# Nanobody mutations at an arginine-bearing site on a bacterial cyclase

The site on this bacterial cyclase posed a mixed chemical problem. Positively charged side chains lay among small nonpolar residues and exposed backbone, across helix, loop and strand, so a binder had to accommodate both charge and hydrocarbon surface. All structures and binding outcomes described here came from computational prediction rather than measurement.

Target sequence: MFYMFVRHAVKDFSKWKPAFDADESARRAAGLKELNLWRNADEPHEVILLFEVSDLAKAKAFAASVEIRNRMTASGVTGRPEIIFLSES

Starting nanobody sequence: QVQLVESGGGLVQAGGSLRLSCAASRSISNIYVWGWYRQAPGKQRELVADIFSDGGTIYADSVKGRFTIARDNAKNTAYLQMNSLKPEDTAVYYCNAARRWYKGDELWGQGTQVTVSS

Co-folded model of the target and the binder:
Amino acid sequence: MFYMFVRHAVKDFSKWKPAFDADESARRAAGLKELNLWRNADEPHEVILLFEVSDLAKAKAFAASVEIRNRMTASGVTGRPEIIFLSES
Amino acid sequence: QVQLVESGGGLVQAGGSLRLSCAASRSISNIYVWGWYRQAPGKQRELVADIFSDGGTIYADSVKGRFTIARDNAKNTAYLQMNSLKPEDTAVYYCNAARRWYKGDELWGQGTQVTVSS
């Protein structure tokens, strides 16, 4: 089983969240199923996400795509996100 | 071992301009993104600008319209043109190069000081 961990800051969570939710079907098509969404309790602009990954190659291509880079930037993600692909040990 | 070397920093009066350069110590391929970051004393390092292999760019809101990032793949070099400089732009500026737009598997320079006097 594979997972994708994501950590990034957002300018405005209330604007980011609807844009993130609107991408759910595109994420599902890339084999990504949302497991968790957290906000850093001490730094609420920082968001942490965990996804289950059903297709590692598709998920990696999706994460690296120009389309996702542009959508994340447009939704208010600041800087470069941290994205880590995980496998069960 | 590939190293990134920044140059072009220095002291400049507010309203002035500087051009930063960042060169790889050896020829490298497959750099997807060149970036510039900055860190002021007592603050966290922040993104200033990215330029991707497809020509797309991202700028911090605080520098939009004043700074321009460029890349020269033949020279393995990235540039940051900084115009209309403000005292708030004072920081150590770091060059970054990566094979992916997101964090991980990236190279960092040692930094160059930019000081903007009022």

Residues are numbered sequentially along each chain, without an antibody numbering scheme. All mutations were in the nanobody, and each candidate was built from and compared with the best design so far.

Initially, nanobody V33, Y37, D50, N96, K103 and E106 surrounded target R80, while nanobody F52 and D54 met target R69. In the binder's CDR3 loop, W101 and Y102 covered nonpolar surface nearby.

## N96H

N96H was predicted to be damaging. Binder N96, in CDR3, had hydrogen-bonded to target R80, and with histidine the complex could not be modelled confidently. The bulkier ring may have fitted poorly beside the arginine.

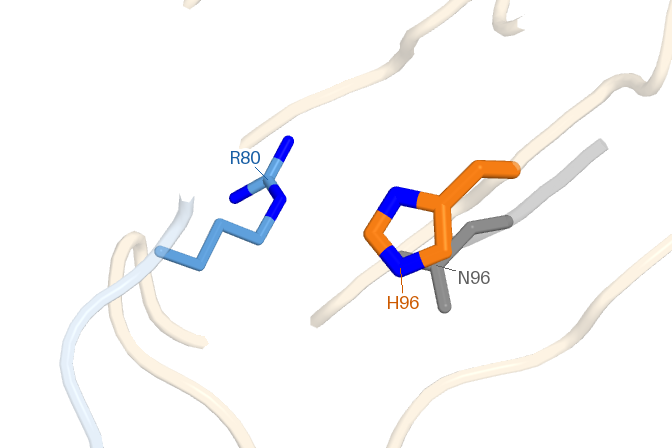
N96H near target R80, with the old side chain gray, the new one orange and the target blue. The close-ups each come from a single predicted structure, whose polar contacts are dashed; the discussion ignores those that don't recur across predictions.

## D54G/I58Y/W101F

D54G/I58Y/W101F reduced predicted binding. In CDR2, D54 had formed a salt bridge with target R69 and I58 had rested against target T73. W101 had hydrogen-bonded to the target's A63 backbone and packed against A64, R69, M72 and P81. Phenylalanine lacks tryptophan's ring NH, but no reliable complex emerged and the mutations could not be separated.

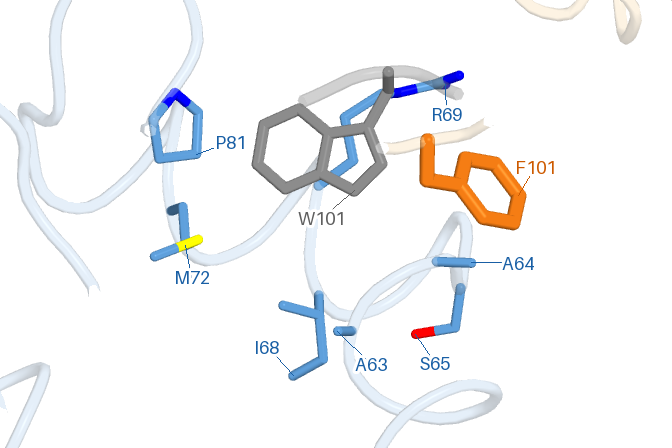
W101F overlaid on the earlier pose, near target A63, R69, M72 and P81.

## Y102I

Predicted affinity fell with Y102I. The tyrosine had spanned target A63, P81 and I83, and its replacement left the binding mode uncertain. Isoleucine is hydrophobic too, so this patch probably needed the ring's reach or flat shape.

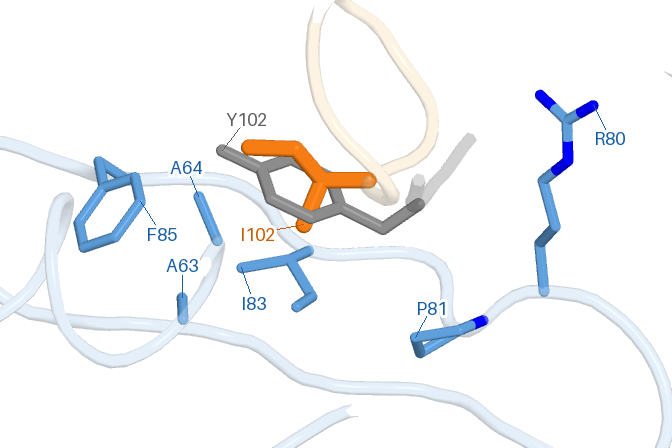
Y102I beside target A63, P81 and I83.

## D54F/Y102K

The D54F/Y102K candidate was expected to be a weaker binder. It removed the charge partner of target R69 and put a cation where tyrosine had covered nonpolar surface. Either could explain why no dependable structure was obtained.

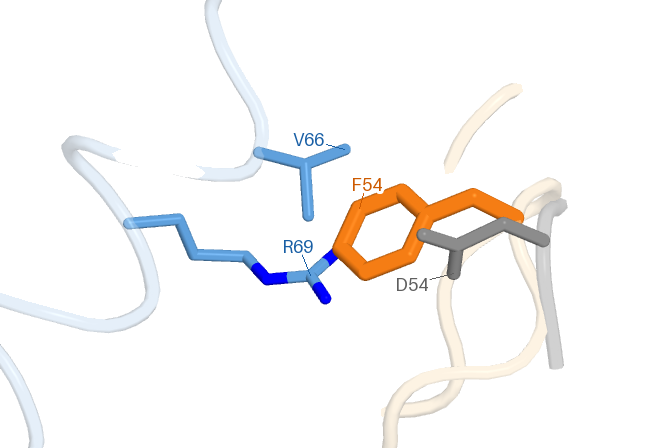
D54F superimposed on the earlier pose, near target V66 and R69.

## D50G/Y102D

D50G/Y102D lowered predicted affinity. Glycine could not reproduce the salt bridge from CDR2 residue D50 to target R80, and aspartate was a poor chemical match for the nonpolar neighbours of Y102. The new contacts could not be established.

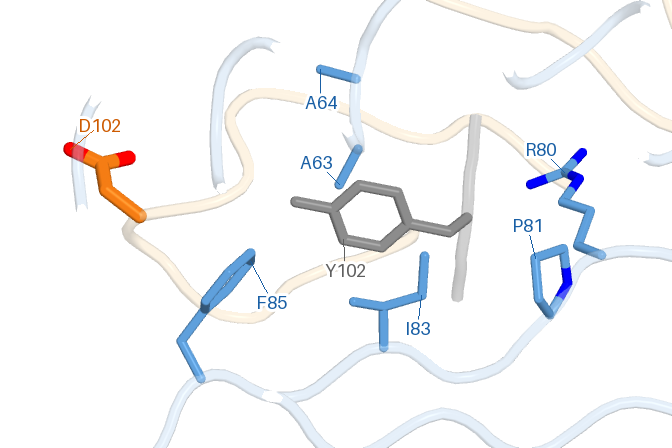
Y102D overlaid on the earlier pose, near target A63, P81 and I83.

## Y32E/F52Y

Y32E/F52Y was predicted to be advantageous. In CDR1, Y32 had only grazed target A64, V66 and R69, whereas E32 formed a salt bridge with R69. Binder Y52 packed against that arginine as F52 had. The added charge pair was a plausible cause, although neither mutation was tested alone. Both were carried forward.

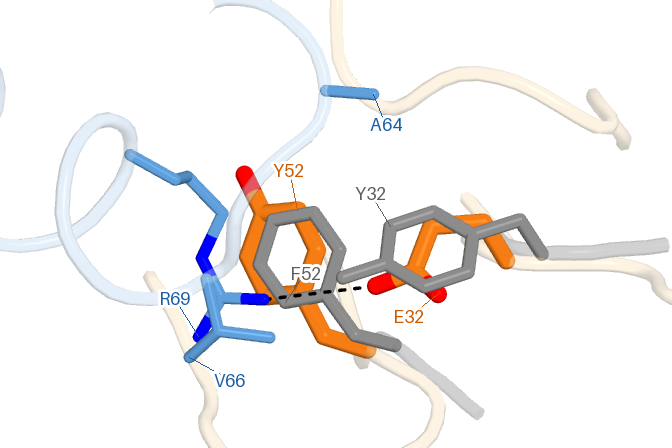
Y32E/F52Y with target A64, V66 and R69.

## D54V/Y102D/E106G

Predicted binding was greatly reduced by D54V/Y102D/E106G. The candidate gave up the aspartate paired with target R69, the CDR3 glutamate paired with target R80, and the ring of Y102. Its placement was uncertain, and any of these losses could have contributed.

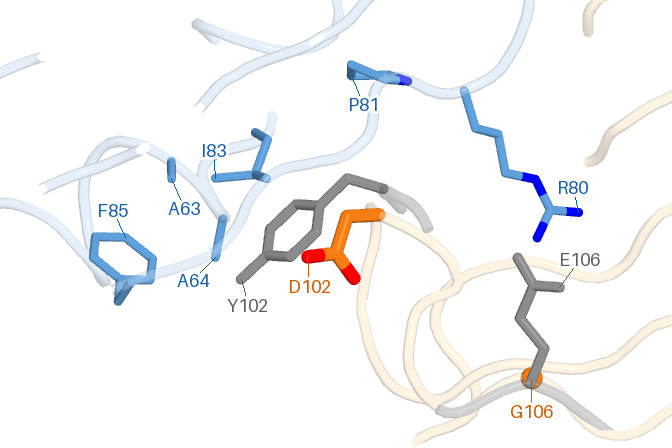
Y102D/E106G laid over the earlier pose, near target A63, R80, P81 and I83.

## Y52I/N96H

Y52I/N96H was expected to give a much weaker binder. Isoleucine removed the aromatic face lying against target R69, while histidine replaced a hydrogen-bond partner of target R80. No trustworthy complex resulted. N96H had already been damaging alone, so the effect of Y52I remained unclear.

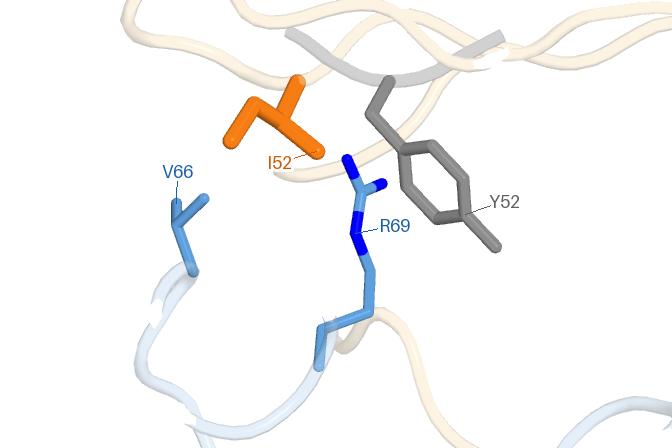
Y52I near target V66 and R69.

## I58K/R100E/K103L

Predicted affinity rose sharply with I58K/R100E/K103L. Binder I58 had by then only brushed target T73, but K58 hydrogen-bonded to T73 and the backbone of V77 and G79. Lysine's long, amine-tipped side chain suits exposed carbonyls. R100 had lacked a steady contact and E100 only skimmed target A64, though the charge reversal may have suited the cationic site.

Binder L103 kept the lysine's packing on target R80, P81 and E82 and its backbone hydrogen bond to P81, adding another to I83. Elsewhere, framework Y37 and L47 gained packing on target R80 and G79, respectively, while E106 lost its salt bridge. No single mutation could be credited, and all three were kept.

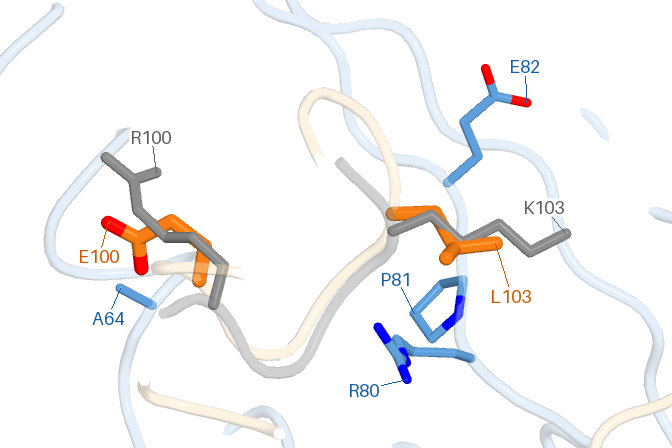
K103L and R100E with target A64, R80, P81 and E82.

## L103G

L103G improved predicted binding. Glycine gave up the leucine's packing and backbone hydrogen bonds and hardly reached target R80. However, binder D50 now packed against R80, and E106 regained its salt bridge to it. Removing the side chain may have let these acids settle around the arginine. This became the best design so far.

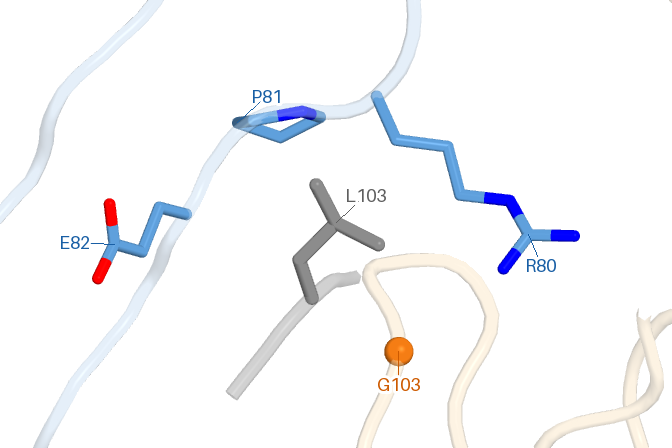
L103G beside target R80, P81 and E82.

## Y52W/Y102F

Y52W/Y102F was predicted to be strongly damaging. W52 still lay against target R69, while F102 retained target A63 and I83 but lost P81. Binder D50 stopped packing on target R80, although W101 gained target I68 and G103 made a backbone hydrogen bond to target P81. These modest shifts did not clearly explain so large a loss.

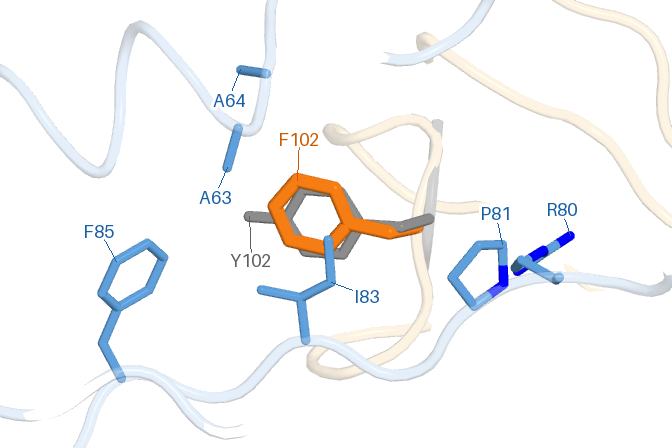
Y102F near target A63, P81 and I83.

## D54W/Y102I

With D54W/Y102I, predicted affinity fell steeply. Tryptophan could not supply the negative charge that had paired with target R69, and Y102I repeated a mutation already damaging by itself. The interface could not be resolved with confidence.

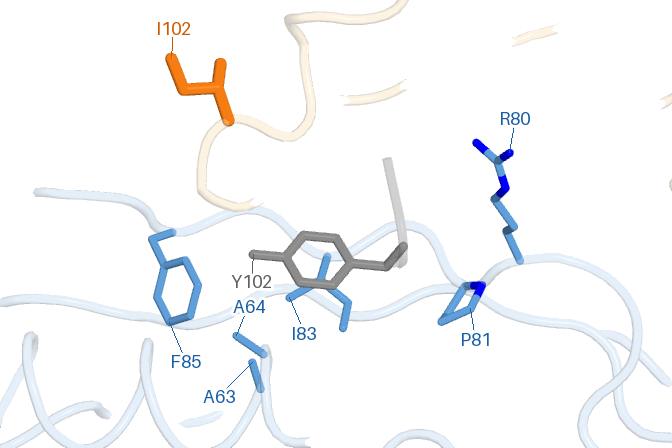
Y102I superimposed on the earlier pose, beside target A63, P81 and I83.

## Y102Q

Y102Q markedly reduced predicted binding. Glutamine kept the contact with target P81 but lost A63 and I83, and binder D50 no longer packed against target R80. A flexible, polar side chain apparently could not cover the patch as tyrosine had.

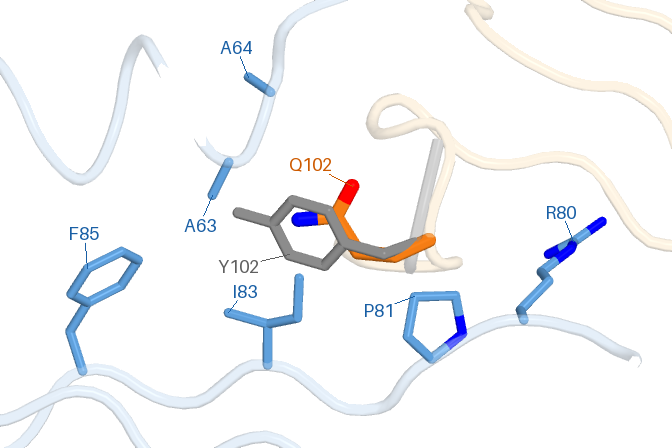
Y102Q with target A63, R80, P81 and I83.

## V33P/Y52R/E106F

The V33P/Y52R/E106F candidate was expected to be a far weaker binder. V33, in CDR1, had packed against target R80, and E106 had balanced that residue's charge. Proline may have distorted the loop, phenylalanine removed the acid, and R52 risked repelling target R69. Without a reliable model, these explanations stayed tentative.

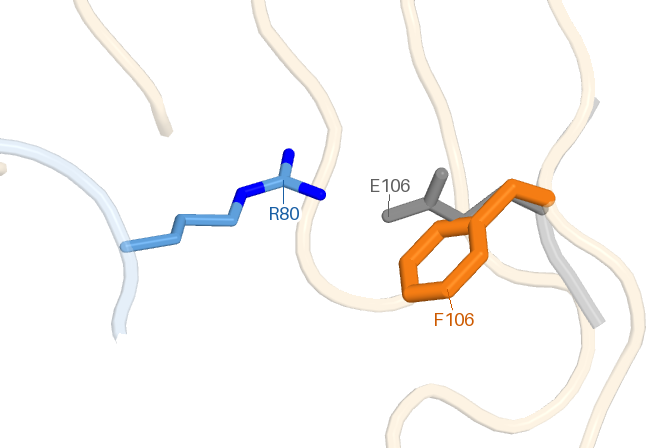
E106F overlaid on the earlier pose, next to target R80.

## V33E/K58S/Y102I

A large fall in predicted affinity followed V33E/K58S/Y102I, and the binding mode was unresolved. Glutamate replaced a nonpolar contact with target R80, and serine was probably too short to reach the target's V77 and G79 backbone as K58 had. The presence of Y102I prevented a separate judgement of either.

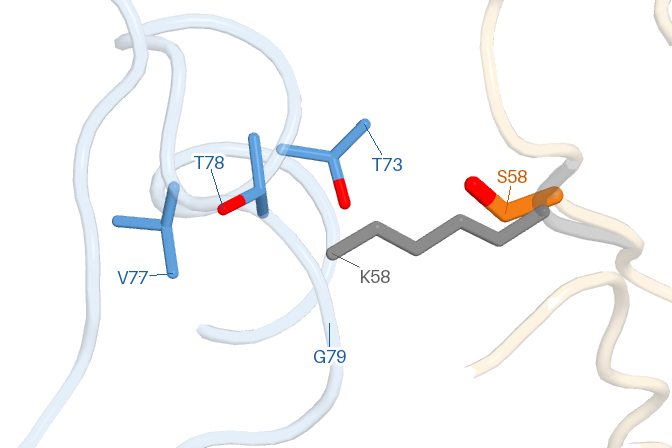
K58S laid over the earlier pose, near target T73, V77 and G79.

## G35R

G35R was predicted to be highly damaging. Binder G35 had sat at the very edge of contact with target R80, and the mutant yielded no credible complex. Arginine probably crowded this space and brought like charges together.

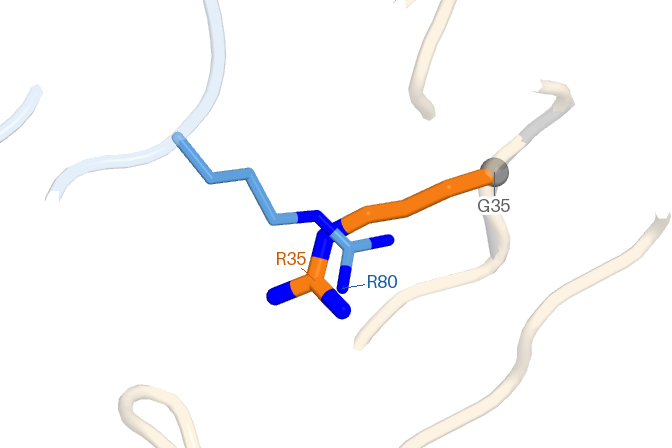
G35R superimposed on the earlier pose, beside target R80.

## E100P

Predicted binding dropped substantially with E100P. The glutamate had made only marginal contact with target A64, and proline made no stable contact, so direct interactions explained little. Proline may have strained CDR3 just ahead of W101 and Y102, or the lost negative charge may have mattered.

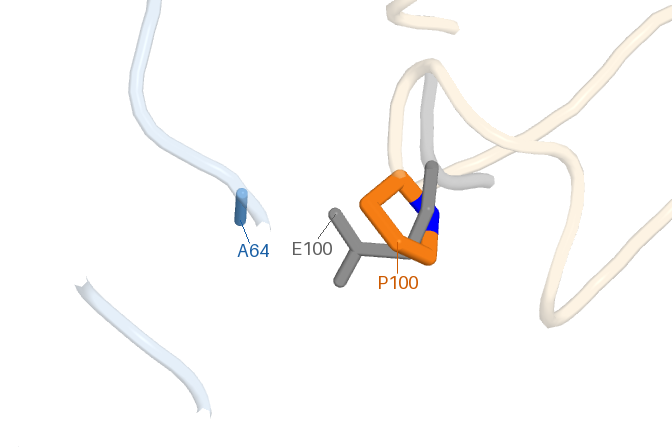
E100P near target A64.

## K58Y/G103L

K58Y/G103L was expected to produce a much weaker binder. Y58 lost the hydrogen bonds to the target's V77 and G79 backbone and merely grazed G79. L103 again packed on target R80 and E82 and made backbone hydrogen bonds to P81 and I83, while binder E106 again lost its salt bridge. Leucine alone had cost less relative to glycine, suggesting that K58Y added to the damage.

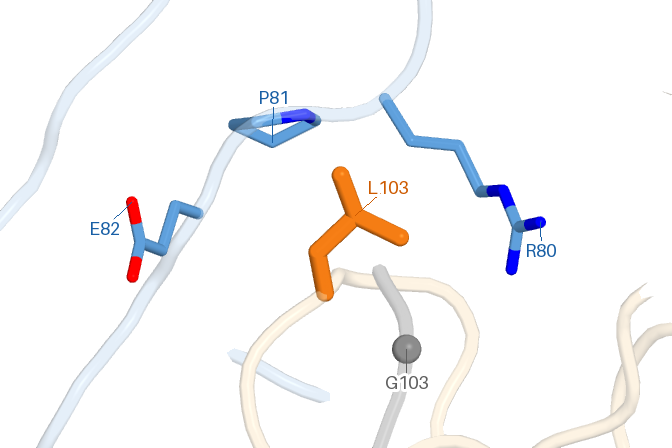
G103L with target R80, P81 and E82.

## D54G/E100R/G103S

D54G/E100R/G103S greatly lowered predicted affinity. G54 lost the salt bridge to target R69, and R100 gave up a faint contact with target A64. Binder S103 gained hydrogen bonds to the target's P81 backbone. The shift toward positive charge, facing a cationic site, may have outweighed them.

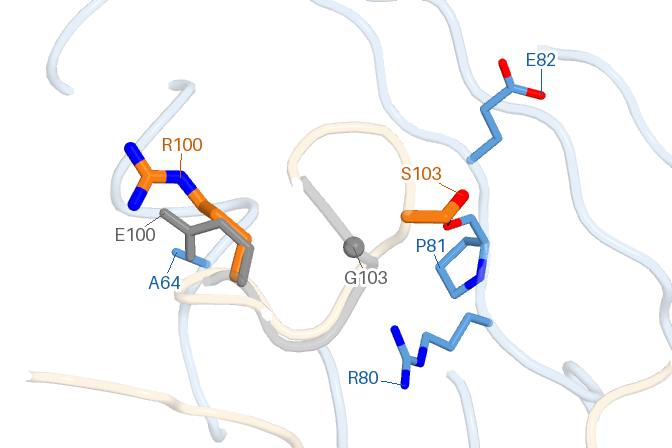
G103S and E100R near target A64, R80, P81 and E82.

## The final design

The best design overall was the L103G candidate, carrying Y32E/F52Y/I58K/R100E/K103G relative to the start. It had a confidently modelled interface and was expected to be a far stronger binder than the starting nanobody.

Final sequence: QVQLVESGGGLVQAGGSLRLSCAASRSISNIEVWGWYRQAPGKQRELVADIYSDGGTKYADSVKGRFTIARDNAKNTAYLQMNSLKPEDTAVYYCNAAREWYGGDELWGQGTQVTVSS

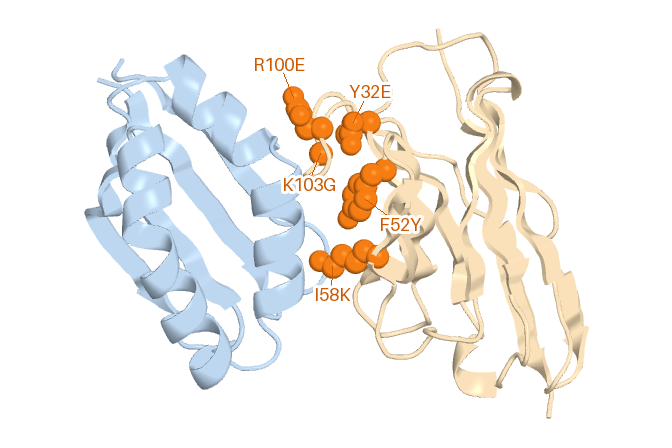
The final complex, with the target pale blue, the binder pale orange and side chains that differ from the start as orange spheres.

## What the target wants from a binder

The predictions favored acidic, polar and aromatic partners around the target's arginines. Target R80 was held by binder D50 and E106, hydrogen-bonded by Y37 and N96, and flanked by V33, with glycine preferred at binder positions 35 and 103. Target R69 paired with binder D54 and the ring of Y52. The salt bridge from binder E32 was not among the final contacts, leaving its role less certain.

The nonpolar surface around target A63, M72, P81 and I83 suited the large aromatic residues W101 and Y102 of the binder. Every candidate that replaced Y102 had lower predicted affinity. The target's V77 and G79 backbone suited a long hydrogen-bond donor such as binder K58, while framework L47 covered target G79 and D61 paired with target K11.

The predictions argued against bulk or positive charge close to target R80, histidine at binder position 96 and proline at 100. Removing the interface acids also appeared unfavorable, although this was only tested alongside other mutations. Extra backbone hydrogen bonds from binder position 103 were not favored when they came at the expense of charge pairing with target R80.